# Fitting a minibinder to a DUF1330 domain-containing protein

How do you cover a greasy patch of protein when it is surrounded by charges? Burying hydrocarbon is favorable, but stripping water from a charged group is costly unless it finds a new partner. That is the problem posed by our target, a DUF1330 domain-containing protein from Alphaproteobacteria.

Here is the target: MVQDTGFIDPDRANFDRFKALPRDTPIHMLNLVRFRPLAVYPAGHPLADKGLTGAQAYREYMRTIQPVLERAGGRIAWSGGFECVVTGPAEWPWDETFVMAYPDALSFLGMIKDPDYAPVVVHRQAAVADSRLVRFSPQNRTPG

And here is the starting minibinder, 69 residues long: DIDLSEEELAKLEDAFYKYIEDKEGIPQEDIVVLYIVARKDSYIVWVWDKKENAIAQITVPKEEAAKYA

This is the structural model for those sequences.
């Protein structure tokens, strides 16, 4: 029995819940990403035979999605390089951890219809072995 | 292009899954409806295609969508 541990596609039920939440309030989108050792592009893609690593393909994704993100008003709210777990299981399987802020959920959804989005997403799909994409409302909290 | 309300989306999404399965031959479990825009006589539907690992854009006539609602 082969265990499927990779989540790289949207889940219908989860995405339906995302769309049912308020569309006009600011959101923070948490990204947890684990790379493939070697990128997997569709046959015939210009990069298919270049021997790129998953990390290299993900960098291409981040580079090429920038105009789409700018049009949507997306920006990095936080980005971190993993070092260690202090409390909890020691395992941290994520190669990238960052939060994207969008003015609202409608702005995030609007990227889907941007004609530049579909071509650049191929790099993400080539790069990623496992991921989490999670919606939060932004909050300003002062530790008390 | 006209963005749909949450209620309008919920009613139409089931219809689009049925339409795409019937007319395009793509099983409902192989796609996720991502975004819908209404135009005068049609809907433009963006779907995630899990097998092709890509986003597809499908135009659905409003008359056809009504049959699956």
């Amino acid at each position: 029995m082969v265990q499927d541990t990779g989540f790289i596609d949207p889940d219908r039920a989860n995405f339906d819940r995302f769309k049912a939440l308020p569309r006009d309030t600011p959101i923070h989108m948490l990204n947890l990403v684990r790379f493939r050792p070697l990128a997997v592009y569709p046959a015939g893609h210009p990069l298919a035979d270049k021997g790129l690593t998953g990390a290299q393909a993900y960098r291409e994704y981040m580079r090429t999605i920038q105009p789409v993100l700018e049009r949507a008003g997306g920006r990095i709210a936080w980005s971190g390089g993993f070092e260690c777990v202090v409390t909890g299981p020691a395992e941290w399987p994520w190669d990238e951890t960052f939060v994207m802020a969008y003015p609202d959920a409608l702005s995030f959804l609007g990227m889907i219809k941007d004609p530049d989005y579909a071509p650049v997403v191929v790099h993400r799909q080539a790069a990623v072995a496992d991921s989490r994409l999670v919606r939060f409302s932004p909050q300003n909290r002062t530790p008390g | 292009d006209i963005d749909l309300s949450e209620e309008e989306l919920a009613k139409l999404e089931d219809a689009f899954y049925k339409y795409i399965e019937d007319k395009e031959g793509i099983p409902q479990e192989d796609i996720v409806v991502l975004y819908i825009v209404a135009r005068k006589d049609s809907y433009i539907v963006w779907v995630w295609d899990k097998k092709e690992n890509a986003i597809a854009q499908i135009t659905v006539p409003k008359e056809e969508a009504a049959k699956y609602a």

Every structure and outcome we discuss comes from a prediction model, and none was measured.

The target's helices present the hydrophobic Phe15, Leu109, Ile112 and Val121, along with the charged Arg12, Asp16, Lys19 and Lys113. Its loops add Asp9 and Arg23. The binder meets this surface with a helix, three strands and their adjoining loops. We compare each candidate with the incumbent, the best design so far, and carry mutations forward only when a candidate replaces it.

## The second strand and the helix

We begin with Trp46Gln, on the binder's second strand, where the tryptophan lies against target Ile112 and Lys113. Predicted binding is greatly reduced, and the model cannot place the binder with confidence. A broad indole ring can cover both an isoleucine and the hydrocarbon stem of a lysine, which a smaller, polar glutamine probably cannot.

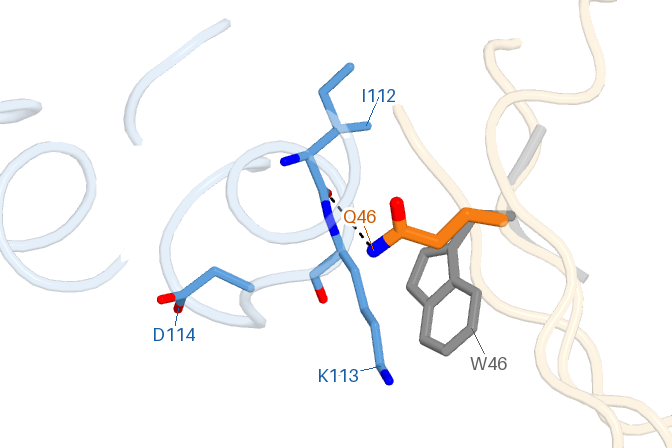
Binder Trp46Gln beside target Ile112, Lys113 and Asp114, with the old side chain in gray, the new one in orange and target residues in blue. Throughout, dashed lines are the polar contacts of just the one model drawn; some don't hold up in repeat predictions, and the text doesn't count them.

Glu6Pro sits at the start of the binder's helix, where the glutamate rests on target Ala20. Predicted binding is improved, and this candidate becomes the incumbent. The proline makes no consistent target contact here, so contacts do not explain the gain. Proline often suits the first turn of a helix, and it may steady the backbone.

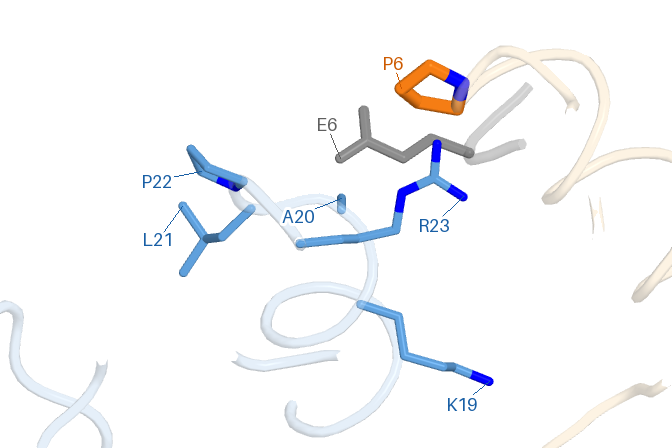
Binder Glu6Pro near the target stretch from Lys19 to Arg23.

Farther along the helix, Tyr17Gln replaces a ring that leans on target Arg12. The mutation is predicted to weaken binding severely, leaving no reliable arrangement of the complex. An aromatic face is a good partner for arginine's flat, charged head and long stem, and a neutral amide seems a poor substitute.

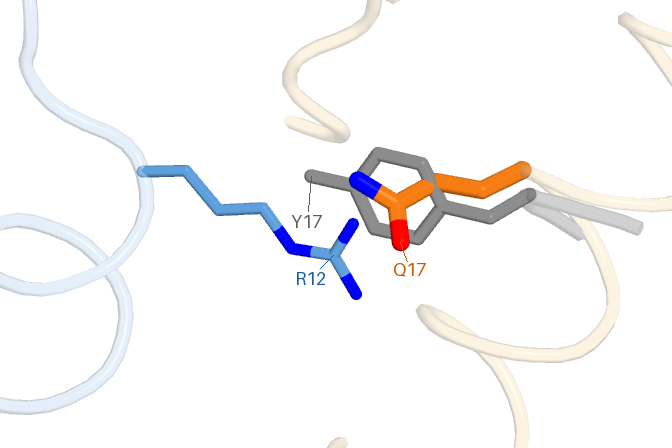
Binder Tyr17Gln, overlaid on the incumbent's pose, beside target Arg12.

## Across the face of the sheet

On the binder's first strand, Leu34 nestles against target Phe15 and Ile112. What happens with Leu34His? The candidate is far inferior by the score, and its position on the target becomes uncertain. The likely cost is burying histidine's polar nitrogens between side chains that offer them no hydrogen bonds.

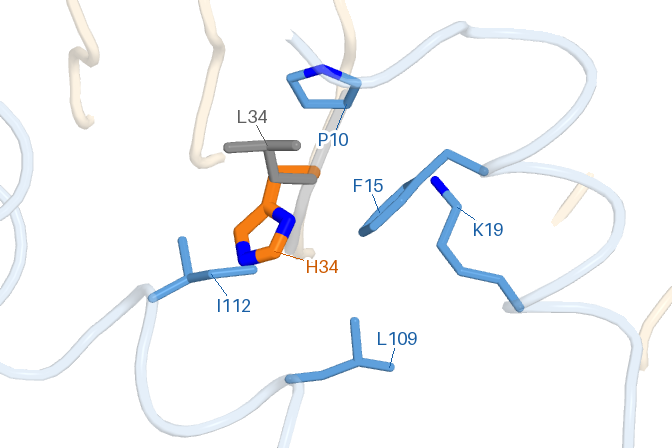
Binder Leu34His, overlaid on the incumbent's pose, among target Pro10, Phe15, Leu109 and Ile112.

Ile55Tyr takes us to the third strand, where the isoleucine touches target Tyr117 and Ala118. Predicted binding is essentially unchanged, so the incumbent stays. The tyrosine keeps those neighbors, reaches target Val121 and Gln125, and hydrogen-bonds to target Asp9. Elsewhere some contacts form, while binder Tyr35 loses target Gly110 and Ile112, and binder Trp48 loses target Pro10. The gains and losses may simply cancel.

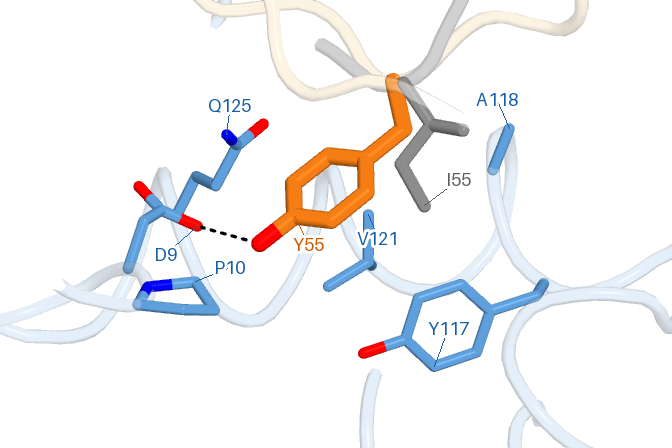
Binder Ile55Tyr with target Asp9, Tyr117, Ala118, Val121 and Gln125.

Now consider Tyr17Gln/Val33Gln. The binder's tyrosine lies on target Arg12, and its valine has a backbone hydrogen bond with target Lys19. The pair is predicted to impair binding badly, and no dependable complex emerges. Tyr17Gln was that damaging alone, so we learn little about position 33.

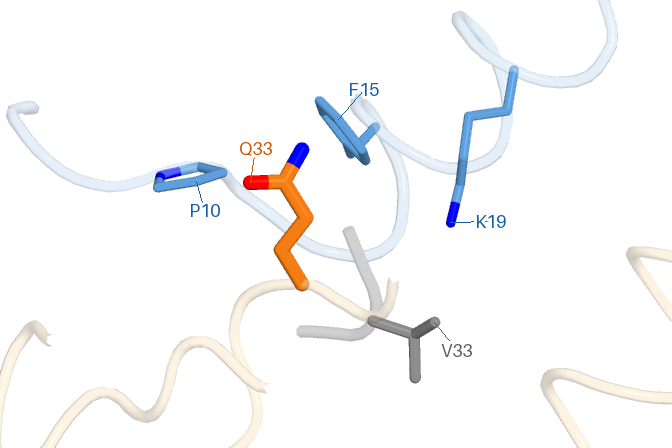
Binder Val33Gln, overlaid on the incumbent's pose, near target Pro10, Phe15 and Lys19.

Val37Leu lengthens a first-strand side chain that only grazes target Lys113. Predicted binding stays about level, and we keep the valine. The leucine finds no lasting contact, which suggests that this position is too peripheral for an extra carbon to matter.

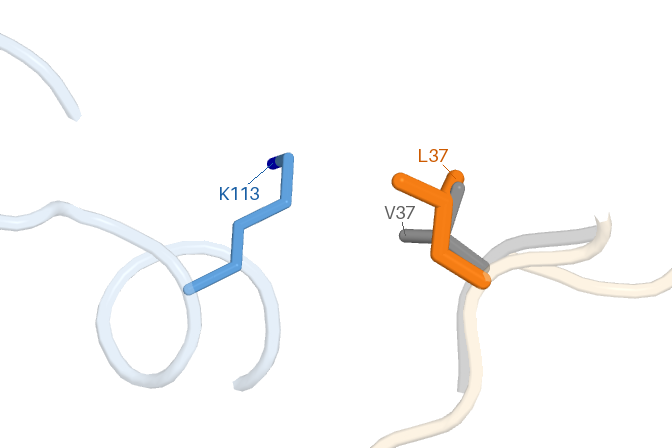
Binder Val37Leu next to target Lys113.

Val32Tyr/Trp48Lys changes two strands at once. Binder Val32 sits against target Arg12 and Phe15, while binder Trp48 spreads across target Asp9, Pro10, Val121 and Gln125. Predicted binding is sharply reduced, with no trustworthy placement. Tyrosine may crowd the valine's space, and lysine probably cannot replace the indole's broad surface, but we cannot divide the blame.

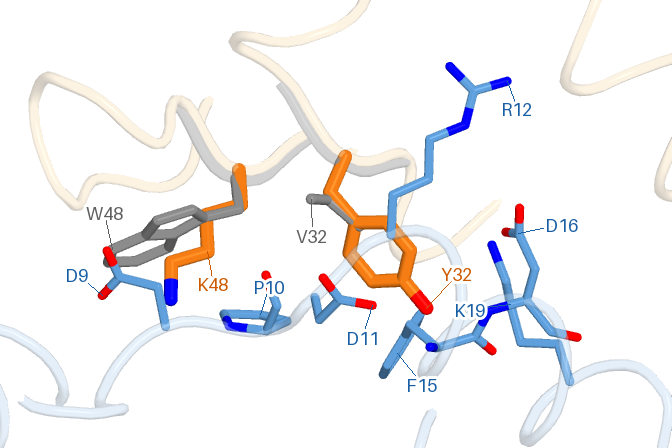
Binder Val32Tyr/Trp48Lys, overlaid on the incumbent's pose, with target Asp9, Pro10, Arg12 and Phe15.

With Trp46Leu we return to the ring that covers target Ile112 and Lys113. This candidate is much inferior by the score. The leucine still touches target Lys113 but no longer reaches Ile112, and binder Tyr35 loses target Gly110. Taken with the glutamine result, this suggests that position 46 needs tryptophan's size and shape as well as its hydrophobicity.

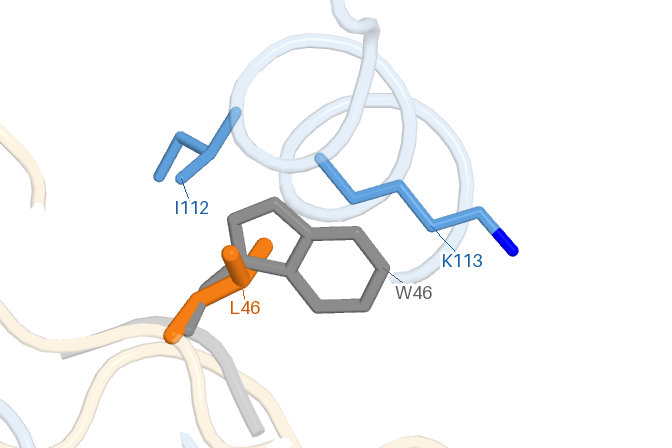
Binder Trp46Leu beside target Ile112 and Lys113.

Ile2Asp/Ile55Phe alters a residue near the binder's amino terminus that brushes target Arg23, together with the isoleucine on target Tyr117 and Ala118. The combination is predicted to weaken binding greatly, and the model settles on no convincing complex. Since tyrosine was tolerated at position 55, we might suspect the aspartate, but neither mutation is tested alone.

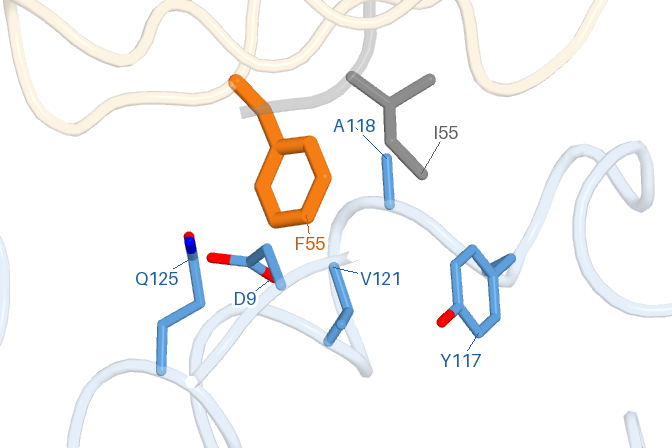
Binder Ile55Phe among target Asp9, Tyr117, Ala118, Val121 and Gln125.

Tyr17Asp/Trp48Lys puts charges in place of the binder rings on target Arg12 and on the target patch of Asp9, Pro10, Val121 and Gln125. Predicted binding is drastically reduced, and the docking is unreliable. On paper, each new charge has an opposite one waiting on the target. Apparently that does not compensate for the lost aromatic packing.

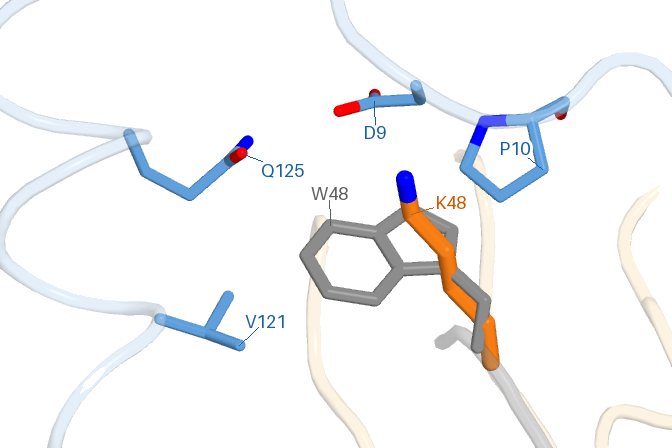
Binder Trp48Lys, overlaid on the incumbent's pose, with target Asp9, Pro10, Val121 and Gln125.

## The polar rim and the residues beside it

On the binder's third strand, Asn53 touches target Gln125 and hydrogen-bonds to it. Asn53Gln extends the side chain by one methylene. This is predicted to strengthen binding, and Gln53 joins Pro6 in the incumbent. The longer amide hydrogen-bonds to both Gln125 and Asp9 of the target. That aspartate also gains a hydrogen bond from binder Trp48 and contact with binder Lys50, so the added reach plausibly ties a small polar network together.

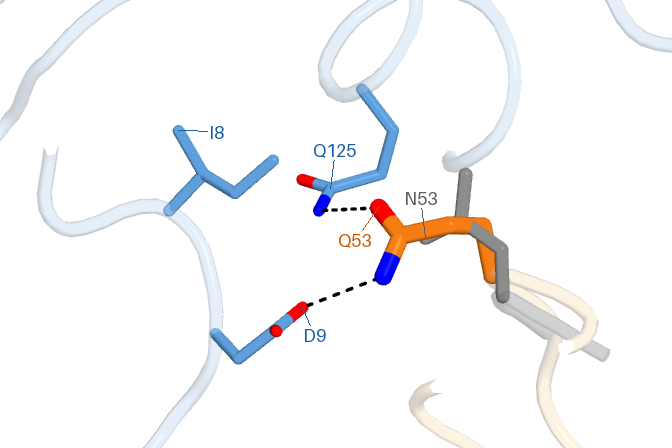
Binder Asn53Gln with target Ile8, Asp9 and Gln125.

Back on the helix, we have Glu13Asp/Tyr17Glu. Binder Glu13 forms a salt bridge with target Lys19 but lies close to the like-charged target Asp16, and binder Tyr17 rests on target Arg12. Predicted binding is reduced, though less severely than with the earlier replacements of Tyr17.

Binder Asp13 keeps both the bridge and the unfavorable neighbor. Binder Glu17 forms a salt bridge with target Arg12, but binder Asp14 loses its own bridge to that arginine. We seem to have traded one ion pair for another and given up a ring in the process.

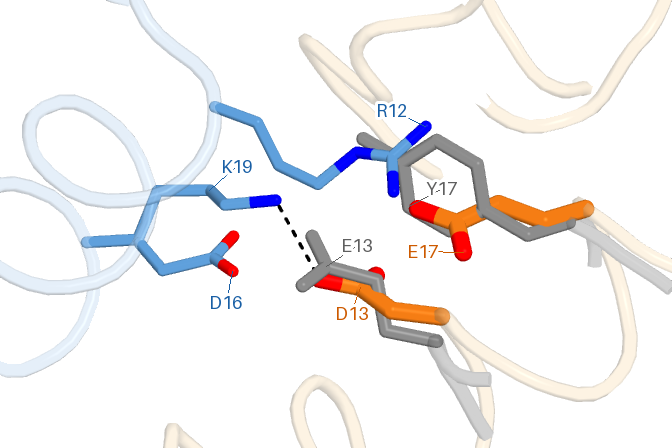
Binder Glu13Asp/Tyr17Glu facing target Arg12, Asp16 and Lys19.

Leu34Phe/Gln57Lys enlarges the binder leucine on target Phe15 and Ile112, and changes a third-strand glutamine that has no regular target partner. By the score it is far inferior, and the binder has no well-defined position. Phenylalanine may fit the leucine's space poorly, as histidine's ring may have, although the lysine could also contribute.

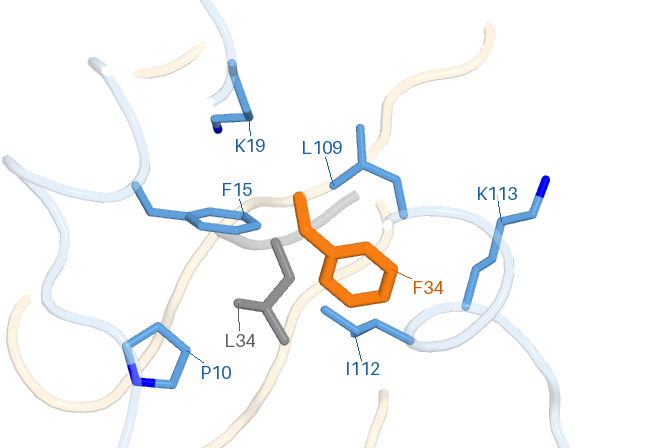
Binder Leu34Phe among target Phe15, Lys19, Leu109 and Ile112.

Leu9Asp/Glu13Ser in effect moves a negative charge along the binder's helix. Leu9 has no persistent target contact, while Glu13 pairs with target Lys19 near target Asp16. Predicted binding is improved, and both mutations enter the incumbent. The binder's new Asp9 lies against target Lys19 and takes over the salt bridge, and binder Ser13 hydrogen-bonds to the same lysine. Together they probably satisfy it while easing the repulsion from target Asp16.

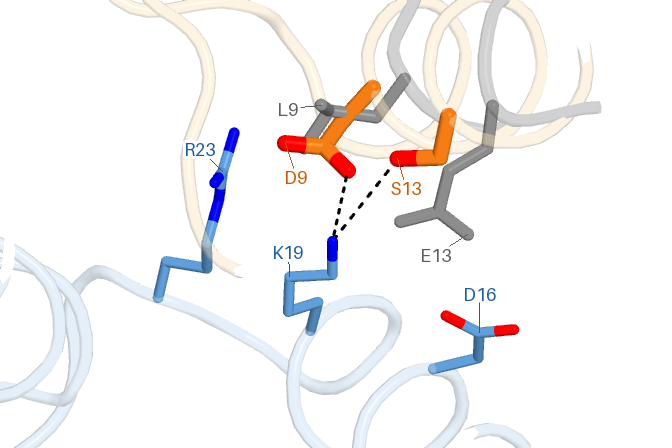
Binder Leu9Asp/Glu13Ser with target Asp16, Lys19 and Arg23.

In Gln28Glu/Ile36Ala, the glutamine hydrogen-bonds to target Arg12 from a binder loop, and the first-strand isoleucine makes no sustained target contact. Predicted binding is about unchanged, and the incumbent stands. Binder Glu28 turns the hydrogen bond into a salt bridge, while binder Asp9 switches from target Lys19 to Arg23. An ion pair near solvent may be worth little more than the hydrogen bond it replaces.

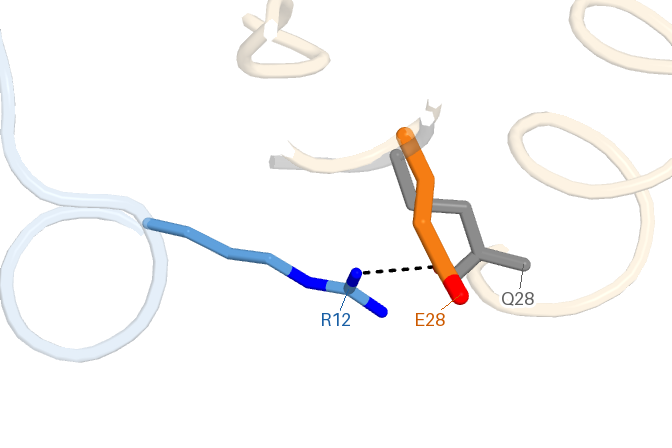
Binder Gln28Glu beside target Arg12.

## Around target Ile112

Tyr35Val/Ile36Ala combines the same alanine with a change to its neighbor, a binder tyrosine lying across target Leu106, Leu109, Ile112 and Lys113. The candidate is superior by the score and becomes the incumbent.

Binder Val35 keeps all those partners except Leu106, which binder Asp3 now touches. Binder Val37 settles against target Lys113, and binder Asp9 again moves from target Lys19 to Arg23. Valine favors strands, and its smaller bulk may let the sheet sit more snugly. The previous candidate carried Ile36Ala without benefit, which points toward the valine, but the gain strictly belongs to the pair.

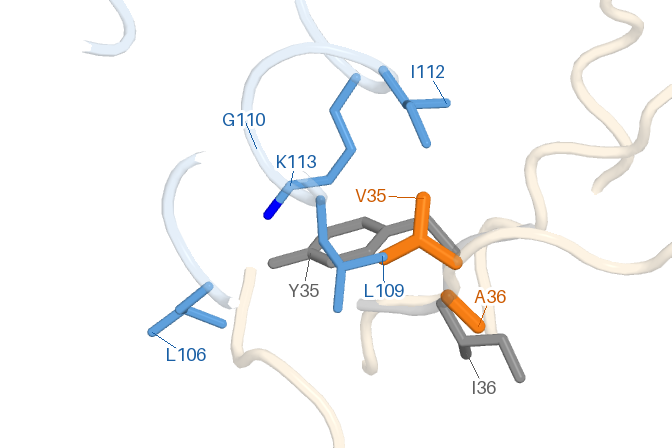
Binder Tyr35Val/Ile36Ala with target Leu106, Leu109, Gly110, Ile112 and Lys113.

Ile55Met puts a flexible chain where the binder's isoleucine meets target Tyr117 and Ala118. The score scarcely separates it from the incumbent, so isoleucine stays. Methionine keeps those contacts and adds target Ile112, while binder Val32 loses target Arg12. As with tyrosine, extra reach from this position seems to bring no net benefit.

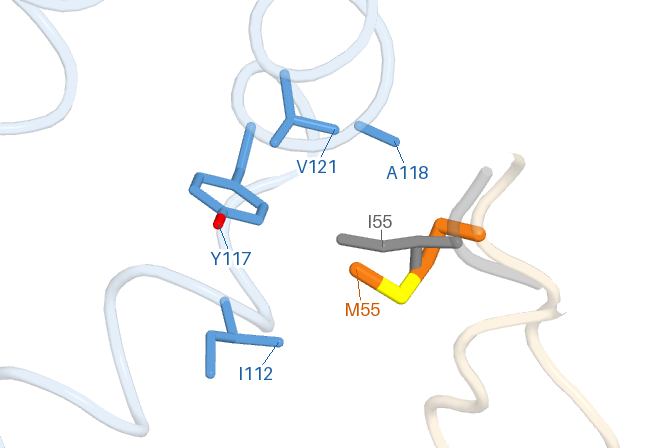
Binder Ile55Met among target Ile112, Tyr117, Ala118 and Val121.

## The whole interface

The best design in the series carries Glu6Pro/Leu9Asp/Glu13Ser/Tyr35Val/Ile36Ala/Asn53Gln. It is far superior to the start by the score, and its interface is predicted with confidence.

Here is its sequence: DIDLSPEEDAKLSDAFYKYIEDKEGIPQEDIVVLVAVARKDSYIVWVWDKKEQAIAQITVPKEEAAKYA

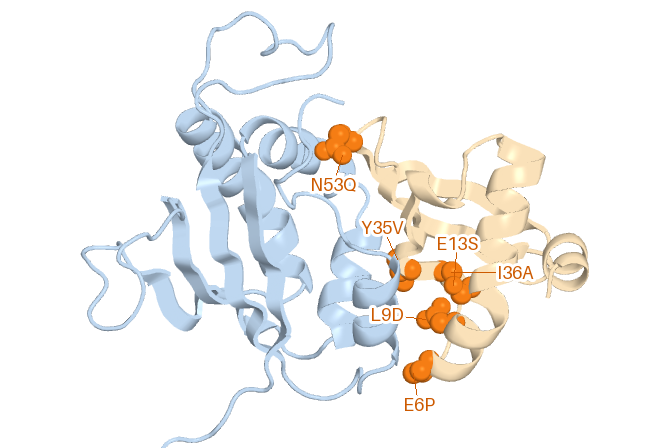
The final complex, with the target in pale blue, the binder in pale orange and side chains that differ from the start as orange spheres.

So what does this target want? The predictions favor an interface carried by tryptophan at binder position 46, over target Ile112 and Lys113; leucine at 34, against target Phe15 and Ile112; and tyrosine at 17, on target Arg12. Binder Trp48 and Val32 also look worth keeping, although they were changed only in combinations. A compact valine suffices at binder position 35, alongside alanine at 36, while position 55 accepts isoleucine, methionine or tyrosine about equally.

Around that core, the predictions favor polar groups with suitable reach. Glutamine at binder position 53 spans target Asp9 and Gln125. Aspartate at binder position 9, paired with a neutral serine at 13, serves target Lys19 or Arg23, and proline at 6 suits the start of the binder's helix.

They argue against trading the anchoring rings for smaller or charged side chains, putting a polar or bulky ring at binder position 34, and probably leaving an acid beside target Asp16. And when a mutation adds a contact, check the rest of the interface, because predicted binding may gain nothing if another contact gives way.